# An antibody Fv on the basic face of ribonuclease P protein

The surface covered by this antibody was a helical stretch rich in arginine and lysine, flanked by a β-strand and a small hydrophobic patch. It belonged to the protein component of ribonuclease P from Micrococcales. All structures and outcomes here came from a structure prediction model, not from measurement, and real binding may differ.

Target sequence: MVVVQMRTHSMTDPGPTRVGFVVSKAVGDAVTRNRVKRILRHAVAARLSQIGEGQDIVIRALPSASHGVSTTGSRRLRAEVDTLLDRVCESSPSRPSPLVSR

Starting Fv: VH: EVKLEESGGGLVQPGGSMKLSCVASGIDFSDNFFSWVRQSPEKGLEWVAEILSEFYDYATHYAASVKGRFTISRDDSKSSVYLQMNNLRPEDTGIYYCTTLDDWVPLYFYWGQGTSLTVSS VL: DIVLTQSPASLAVSLGQRATISCRASESLSDYGIDGINWFQQRPGQPPKLLIYAASVLGSGVPARFSGSGSGTDFSLNIHPMEEDDTAMYFCQQDNTDIKTFGGGTKLEIK

Numbering runs sequentially along each chain, not by an antibody scheme. Antibody residues are marked heavy or light, and all others are the target's. Each trial altered the best design so far, the incumbent, and its substitutions were carried forward only if the variant displaced that incumbent.

## The light chain against the basic helix

Trial 1 made light p.Asp95Asn in CDR-L3, where the aspartate formed a salt bridge with target Arg41 and a backbone hydrogen bond with Arg38. Predicted binding was weaker. The variant could not be placed reliably, so its contacts were unknown. Asparagine has nearly the shape of aspartate, which suggested that the charge mattered.

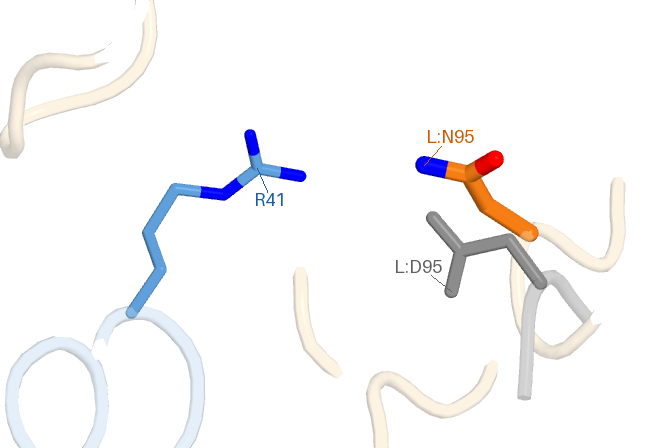
Light p.Asp95Asn is shown with the old side chain in gray, the new one in orange and target Arg41 in blue. Only one of the repeated predictions is pictured each time, with dashes for its possible hydrogen bonds; a bond that most other predictions lack is treated as absent in the text.

Trial 2 combined light p.Gly33Pro, p.Ile34Val and p.Gly36Lys in CDR-L1. The isoleucine lay against Arg38, Ile39 and His42, while both glycines only grazed the target. The variant was predicted to bind much more weakly, and no dependable pose emerged. Proline might have distorted the loop, valine reduced packing, or lysine repelled the basic helix, but these possibilities could not be separated.

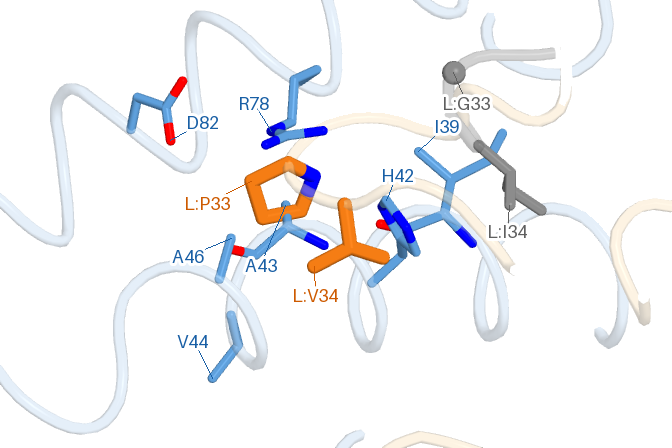
Light p.Ile34Val and p.Gly33Pro are laid onto the earlier pose near target Ile39, His42 and Arg78.

## CDR-H2 and the light chain along the helical face

Trial 3 introduced heavy p.Phe55Asp. The phenylalanine rested on Val23 and made a backbone hydrogen bond with Arg33. Predicted binding grew stronger, and this variant became the incumbent. The aspartate kept the hydrogen bond and took over a salt bridge to Arg33 from heavy Asp57, while light Asn96 replaced light Asp95 in hydrogen bonding to Arg38. A carboxylate probably suited this positive neighbourhood better than an aromatic ring.

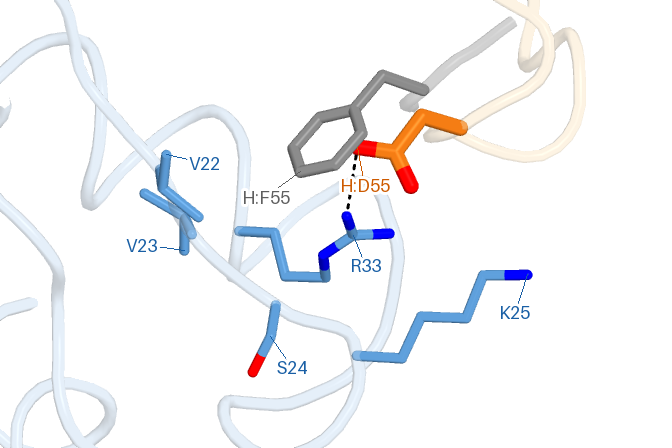
Heavy p.Phe55Asp appears beside target Val23, Lys25 and Arg33.

Trial 4 paired light p.Asp35Asn with light p.Asn96His. The aspartate brushed His42, and the asparagine had its backbone hydrogen bond with Arg38. Much weaker predicted binding followed, without a trustworthy pose. Lost negative charge or crowding near Arg38 were plausible causes, though no contacts could confirm either.

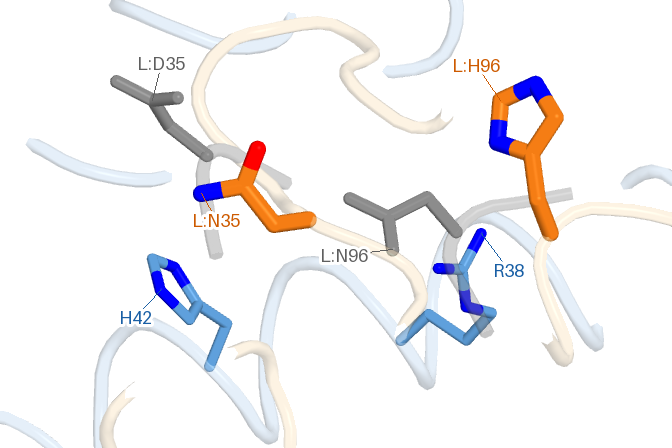
Light p.Asn96His and p.Asp35Asn are drawn with target Arg38 and His42.

In trial 5, heavy p.Asp55Gln replaced the salt-bridge partner of Arg33, and light p.Tyr53Gln replaced a framework ring lying on Ala45. Binding was predicted to be far weaker. Heavy Gln55 kept only the backbone hydrogen bond, leaving the bridge to heavy Asp57. Light Gln53 hardly reached Ala45, and light Val57 lost its packing there. Both lost charge and lost nonpolar cover may have contributed.

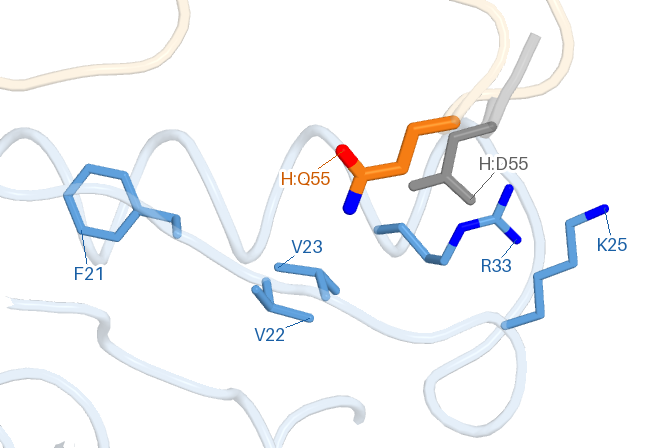
Heavy p.Asp55Gln is shown near target Val23, Lys25 and Arg33.

Trial 6 made heavy p.Tyr56Phe and light p.Gly33Ser. The tyrosine lay across Ala30, Arg33, Asn34 and Lys37, and the glycine skimmed Ile39, Ser74 and Arg78. Together they weakened predicted binding. Both new residues retained those contacts, although heavy Phe33 came away from Lys37. The contacts offered no clear explanation.

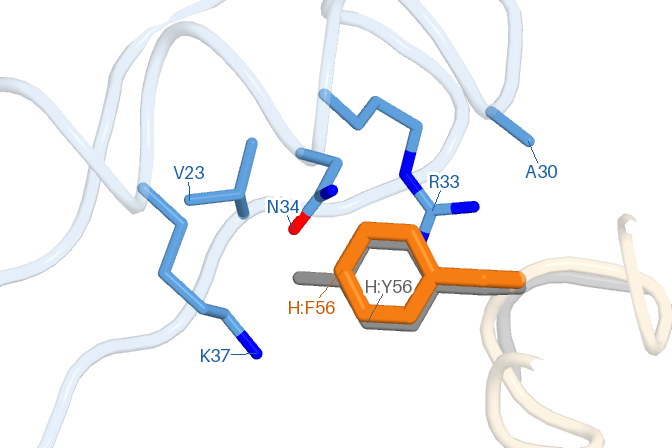
Heavy p.Tyr56Phe appears with target Ala30, Arg33, Asn34 and Lys37.

Trial 7 tested light p.Asn96Tyr, at the position with a backbone hydrogen bond to Arg38. Predicted binding became much weaker. That bond survived and light Tyr32 gained packing on Ser70, Thr71 and Ser74, but heavy Asp55 lost its salt bridge and heavy Phe33 left Lys37. The bulky ring probably shifted how the whole Fv sat, at the heavy chain's expense.

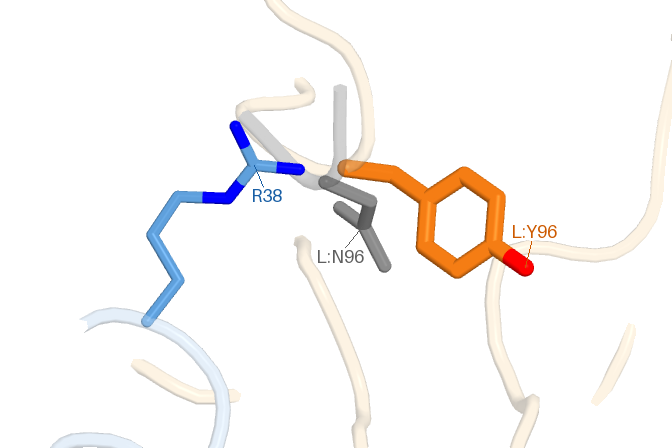
Light p.Asn96Tyr is drawn beside target Arg38.

## The strand, the hydrophobic patch and their charged surroundings

Trial 8 joined heavy p.Val105Ala to light p.Gly33Glu. The valine, in CDR-H3, paired backbone to backbone with Val19 and nestled among Phe21, Arg41, Val44, Ala45 and Leu48; the glycine made only glancing contacts. The prediction was for far weaker binding. Alanine kept the backbone pairing but packed only against Phe21. The glutamate formed salt bridges with Arg75 and Arg78, while heavy Asp55 lost its own. New ion pairs at the rim apparently could not offset the losses.

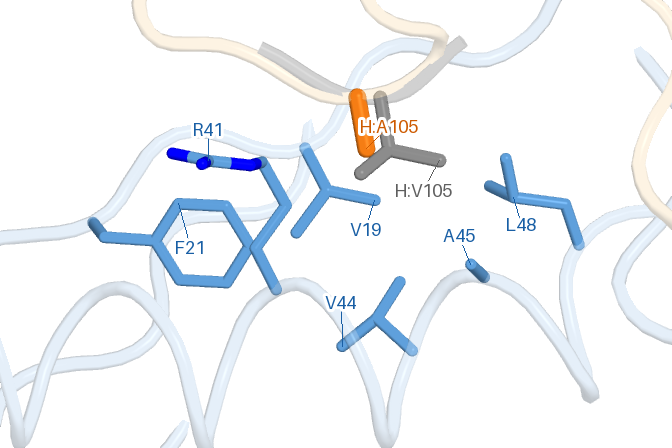
Heavy p.Val105Ala is shown among target Val19, Phe21, Arg41, Val44, Ala45 and Leu48.

Trial 9 combined heavy p.Phe29Leu, at a position without consistent target contact, and heavy p.Asp55Phe, at the bridge to Arg33. Modelled binding was much weaker. The restored phenylalanine returned to Val23, heavy Asp57 again bridged to Arg33, and heavy Leu29 stayed out of the interface. The direction agreed with trial 3, and the larger size hinted that the leucine also disturbed CDR-H1.

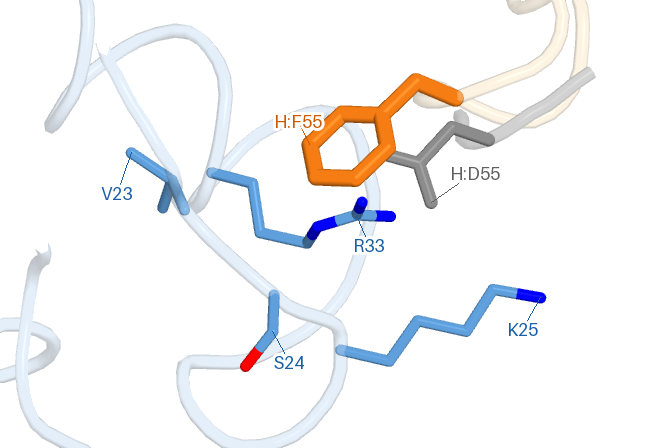
Heavy p.Asp55Phe appears near target Val23, Ser24, Lys25 and Arg33.

Trial 10 made heavy p.Tyr56Glu, heavy p.Trp104Tyr and light p.Asp35Gln. The original tyrosine covered the helix between Ala30 and Lys37, the tryptophan lay along Arg18, Val19 and Gly20, and the aspartate grazed His42. This set left predicted binding far weaker. Heavy Glu56 exchanged broad packing for a salt bridge to Lys37, heavy Tyr104 lost Val19, and light Gln35 still grazed His42. The heavy Asp55 bridge also disappeared. Added charge seemed a poor trade for the ring, though no substitution could be singled out.

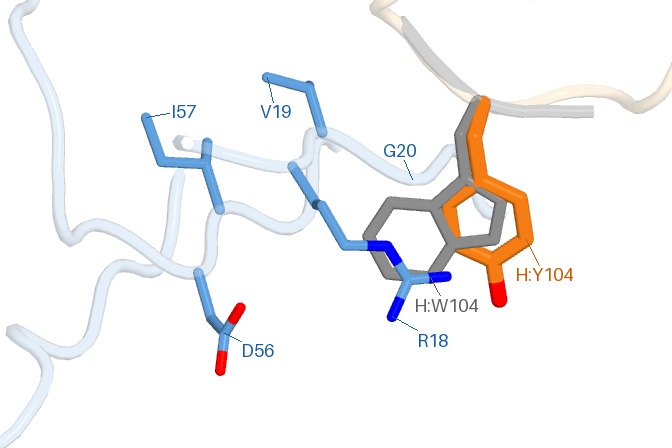
Heavy p.Trp104Tyr is drawn against target Arg18, Val19 and Gly20.

Trial 11 isolated light p.Asp35Asn, where the aspartate had only slight contact with His42. Predicted binding was weaker. The asparagine packed against His42 and gained a backbone hydrogen bond with it, yet the distant heavy Asp55 bridge was lost. The negative charge may have helped attract this basic surface without close contact. Because the drop was smaller than in trial 4, light His96 had probably added to that earlier loss.

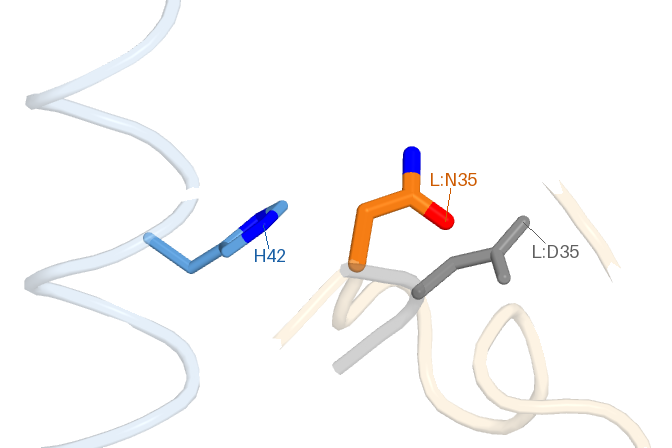
Light p.Asp35Asn is shown next to target His42.

Trial 12 paired heavy p.Phe33Glu with heavy p.Trp104Phe. The old phenylalanine leaned on Lys37, and the tryptophan covered Arg18 through Gly20. With stronger predicted binding, this pair entered the incumbent alongside heavy Asp55. Heavy Glu33 formed a salt bridge with Lys37, and heavy Phe104 packed only on Arg18. Backbone hydrogen bonds also appeared between light Asp31 and Thr71, light Tyr32 and Arg35, and light Asp95 and Arg38. Charge pairing, a smaller ring that let the Fv settle, or both could have been responsible.

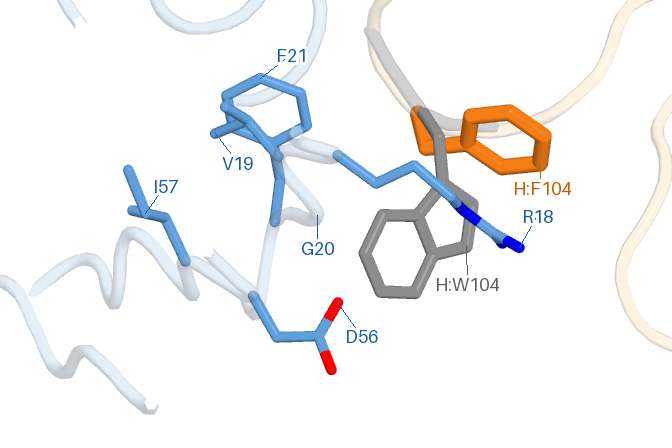
Heavy p.Trp104Phe appears with target Arg18, Val19, Gly20 and Phe21.

Trial 13 introduced heavy p.Phe104Leu and light p.Asn96Leu. The phenylalanine rested on Arg18, and the asparagine by then had a backbone hydrogen bond with Arg35. Weaker binding was predicted. Heavy Leu104 still met Arg18, and light Leu96 bonded to Arg38 instead. Heavy Val105, however, lost its backbone pairing with Val19 and its packing on Arg41, so either substitution may have loosened CDR-H3 from the strand.

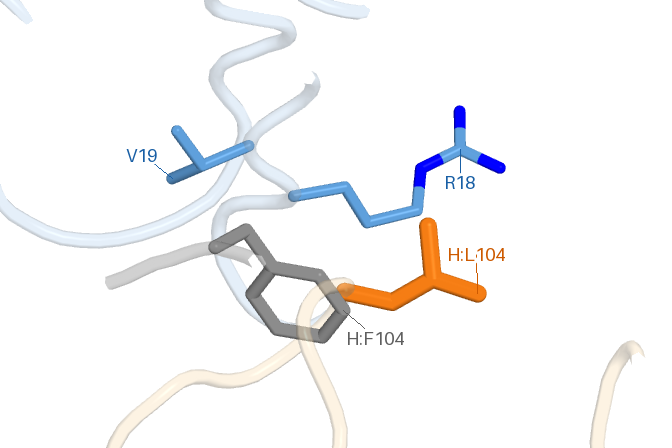
Heavy p.Phe104Leu is shown by target Arg18 and Val19, with the old binder laid onto the new pose.

## Around target Arg41 and the light-chain rim

Trial 14 made heavy p.Asp103Met and light p.Asp31Tyr. Heavy Asp103 formed salt bridges with Lys37 and Arg41, and light Asp31 had its backbone hydrogen bond with Thr71. Predicted binding turned much weaker. The methionine merely brushed Val19 and Phe21. The tyrosine settled on Arg35, which lost its hydrogen bonds with light Tyr32 and light Asn96. Removing a central carboxylate was a likely cost, though it was not tested alone.

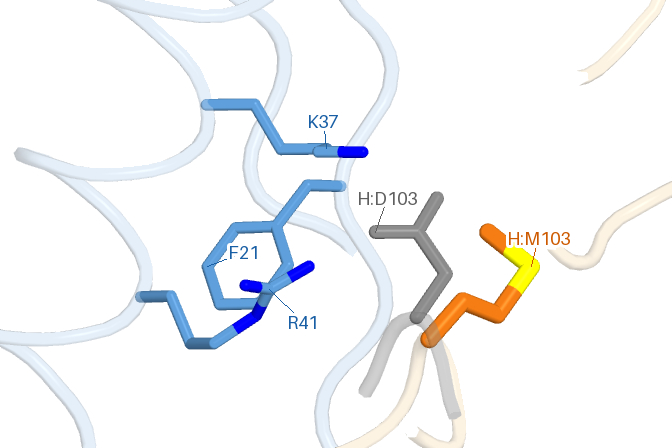
Heavy p.Asp103Met is drawn with target Phe21, Lys37 and Arg41.

Trial 15 tested heavy p.Leu101Asp, at a leucine that just reached Arg41. Predicted binding was essentially unchanged, so the incumbent stayed. The aspartate did form a salt bridge with Arg41. That arginine was already paired with heavy Asp103, and another partner may only have repaid the cost of stripping water from the new charge.

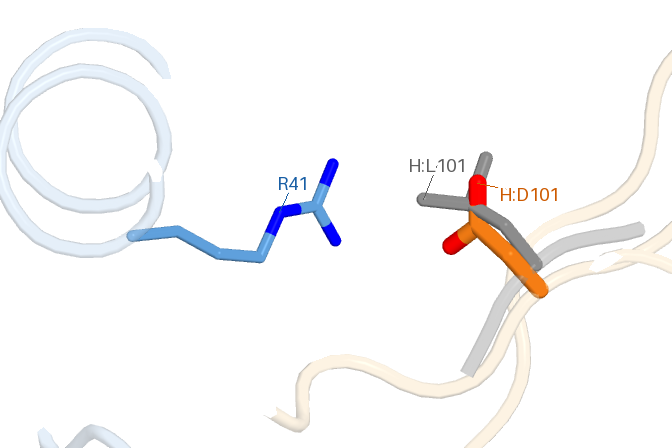
Heavy p.Leu101Asp appears beside target Arg41.

Trial 16 combined light p.Asp31Met, p.Tyr53Phe and p.Ala54Gly. The aspartate had a backbone hydrogen bond with Thr71, the tyrosine lay on Ala45, and the alanine skimmed His42 and Ala45. Predicted binding was stronger, and all three passed into the incumbent. Light Phe53 covered both His42 and Ala45, while the methionine and glycine made only faint contacts. Heavy Phe104 took over the Val19 backbone pairing from heavy Val105, heavy Leu101 packed on Arg41, and heavy Glu33 lost its salt bridge. The Fv had probably reseated more snugly, but the credit could not be divided.

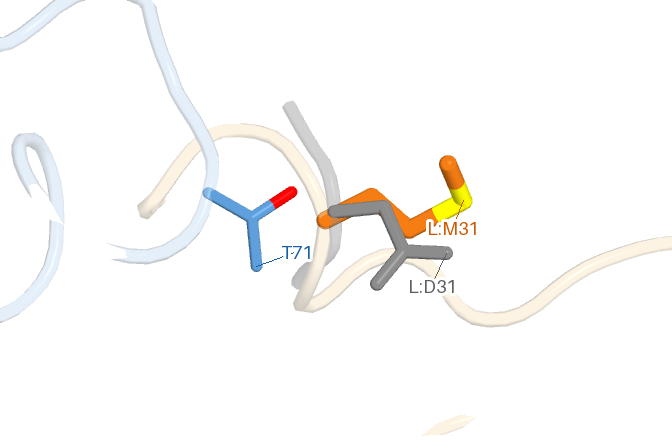
Light p.Asp31Met is shown near target Thr71.

## The interface as a whole

The design from trial 16 was the best overall, with a confidently modelled interface and far stronger predicted binding than the start. It carried heavy p.Phe33Glu, p.Phe55Asp and p.Trp104Phe, with light p.Asp31Met, p.Tyr53Phe and p.Ala54Gly.

Final Fv: VH: EVKLEESGGGLVQPGGSMKLSCVASGIDFSDNEFSWVRQSPEKGLEWVAEILSEDYDYATHYAASVKGRFTISRDDSKSSVYLQMNNLRPEDTGIYYCTTLDDFVPLYFYWGQGTSLTVSS VL: DIVLTQSPASLAVSLGQRATISCRASESLSMYGIDGINWFQQRPGQPPKLLIFGASVLGSGVPARFSGSGSGTDFSLNIHPMEEDDTAMYFCQQDNTDIKTFGGGTKLEIK

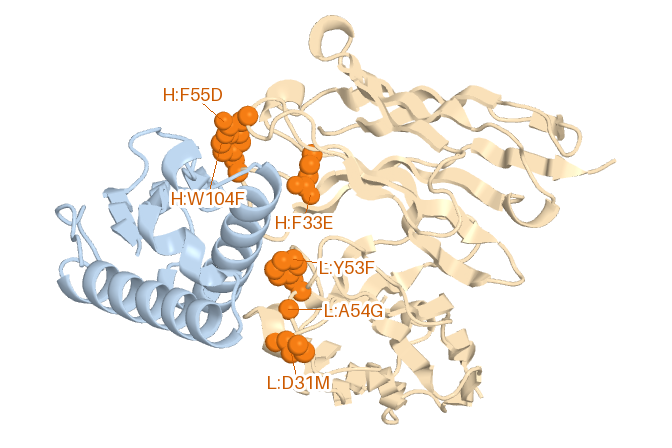
The final complex shows the target in pale blue, the binder in pale orange and the side chains that differ from the start as orange spheres.

The predictions favored carboxylates facing the basic helix: heavy Asp55 at Arg33, heavy Asp103 at Lys37 and Arg41, and the untested light Asp98 at Arg35 and Arg38. They also preferred aspartate to asparagine at light 35 and 95, although another acid at heavy 101 added nothing.

Around those charges, the favored designs kept nonpolar cover, with heavy Tyr56 and light Ile34 on the helix, light Phe53 over His42 and Ala45, and heavy Pro106 and heavy Leu107 at Leu48. An aromatic residue at heavy 104 and valine at heavy 105 accompanied backbone pairing with Val19. These preferences rested on combined substitutions or on contacts alone, so they were less certain.

The predictions argued against neutralizing the central acids or enlarging light Asn96 and, more tentatively, against replacing light Gly33 or trading packed side chains for smaller or polar ones. They favored matching the target's positive charge while keeping both chains seated on its surface.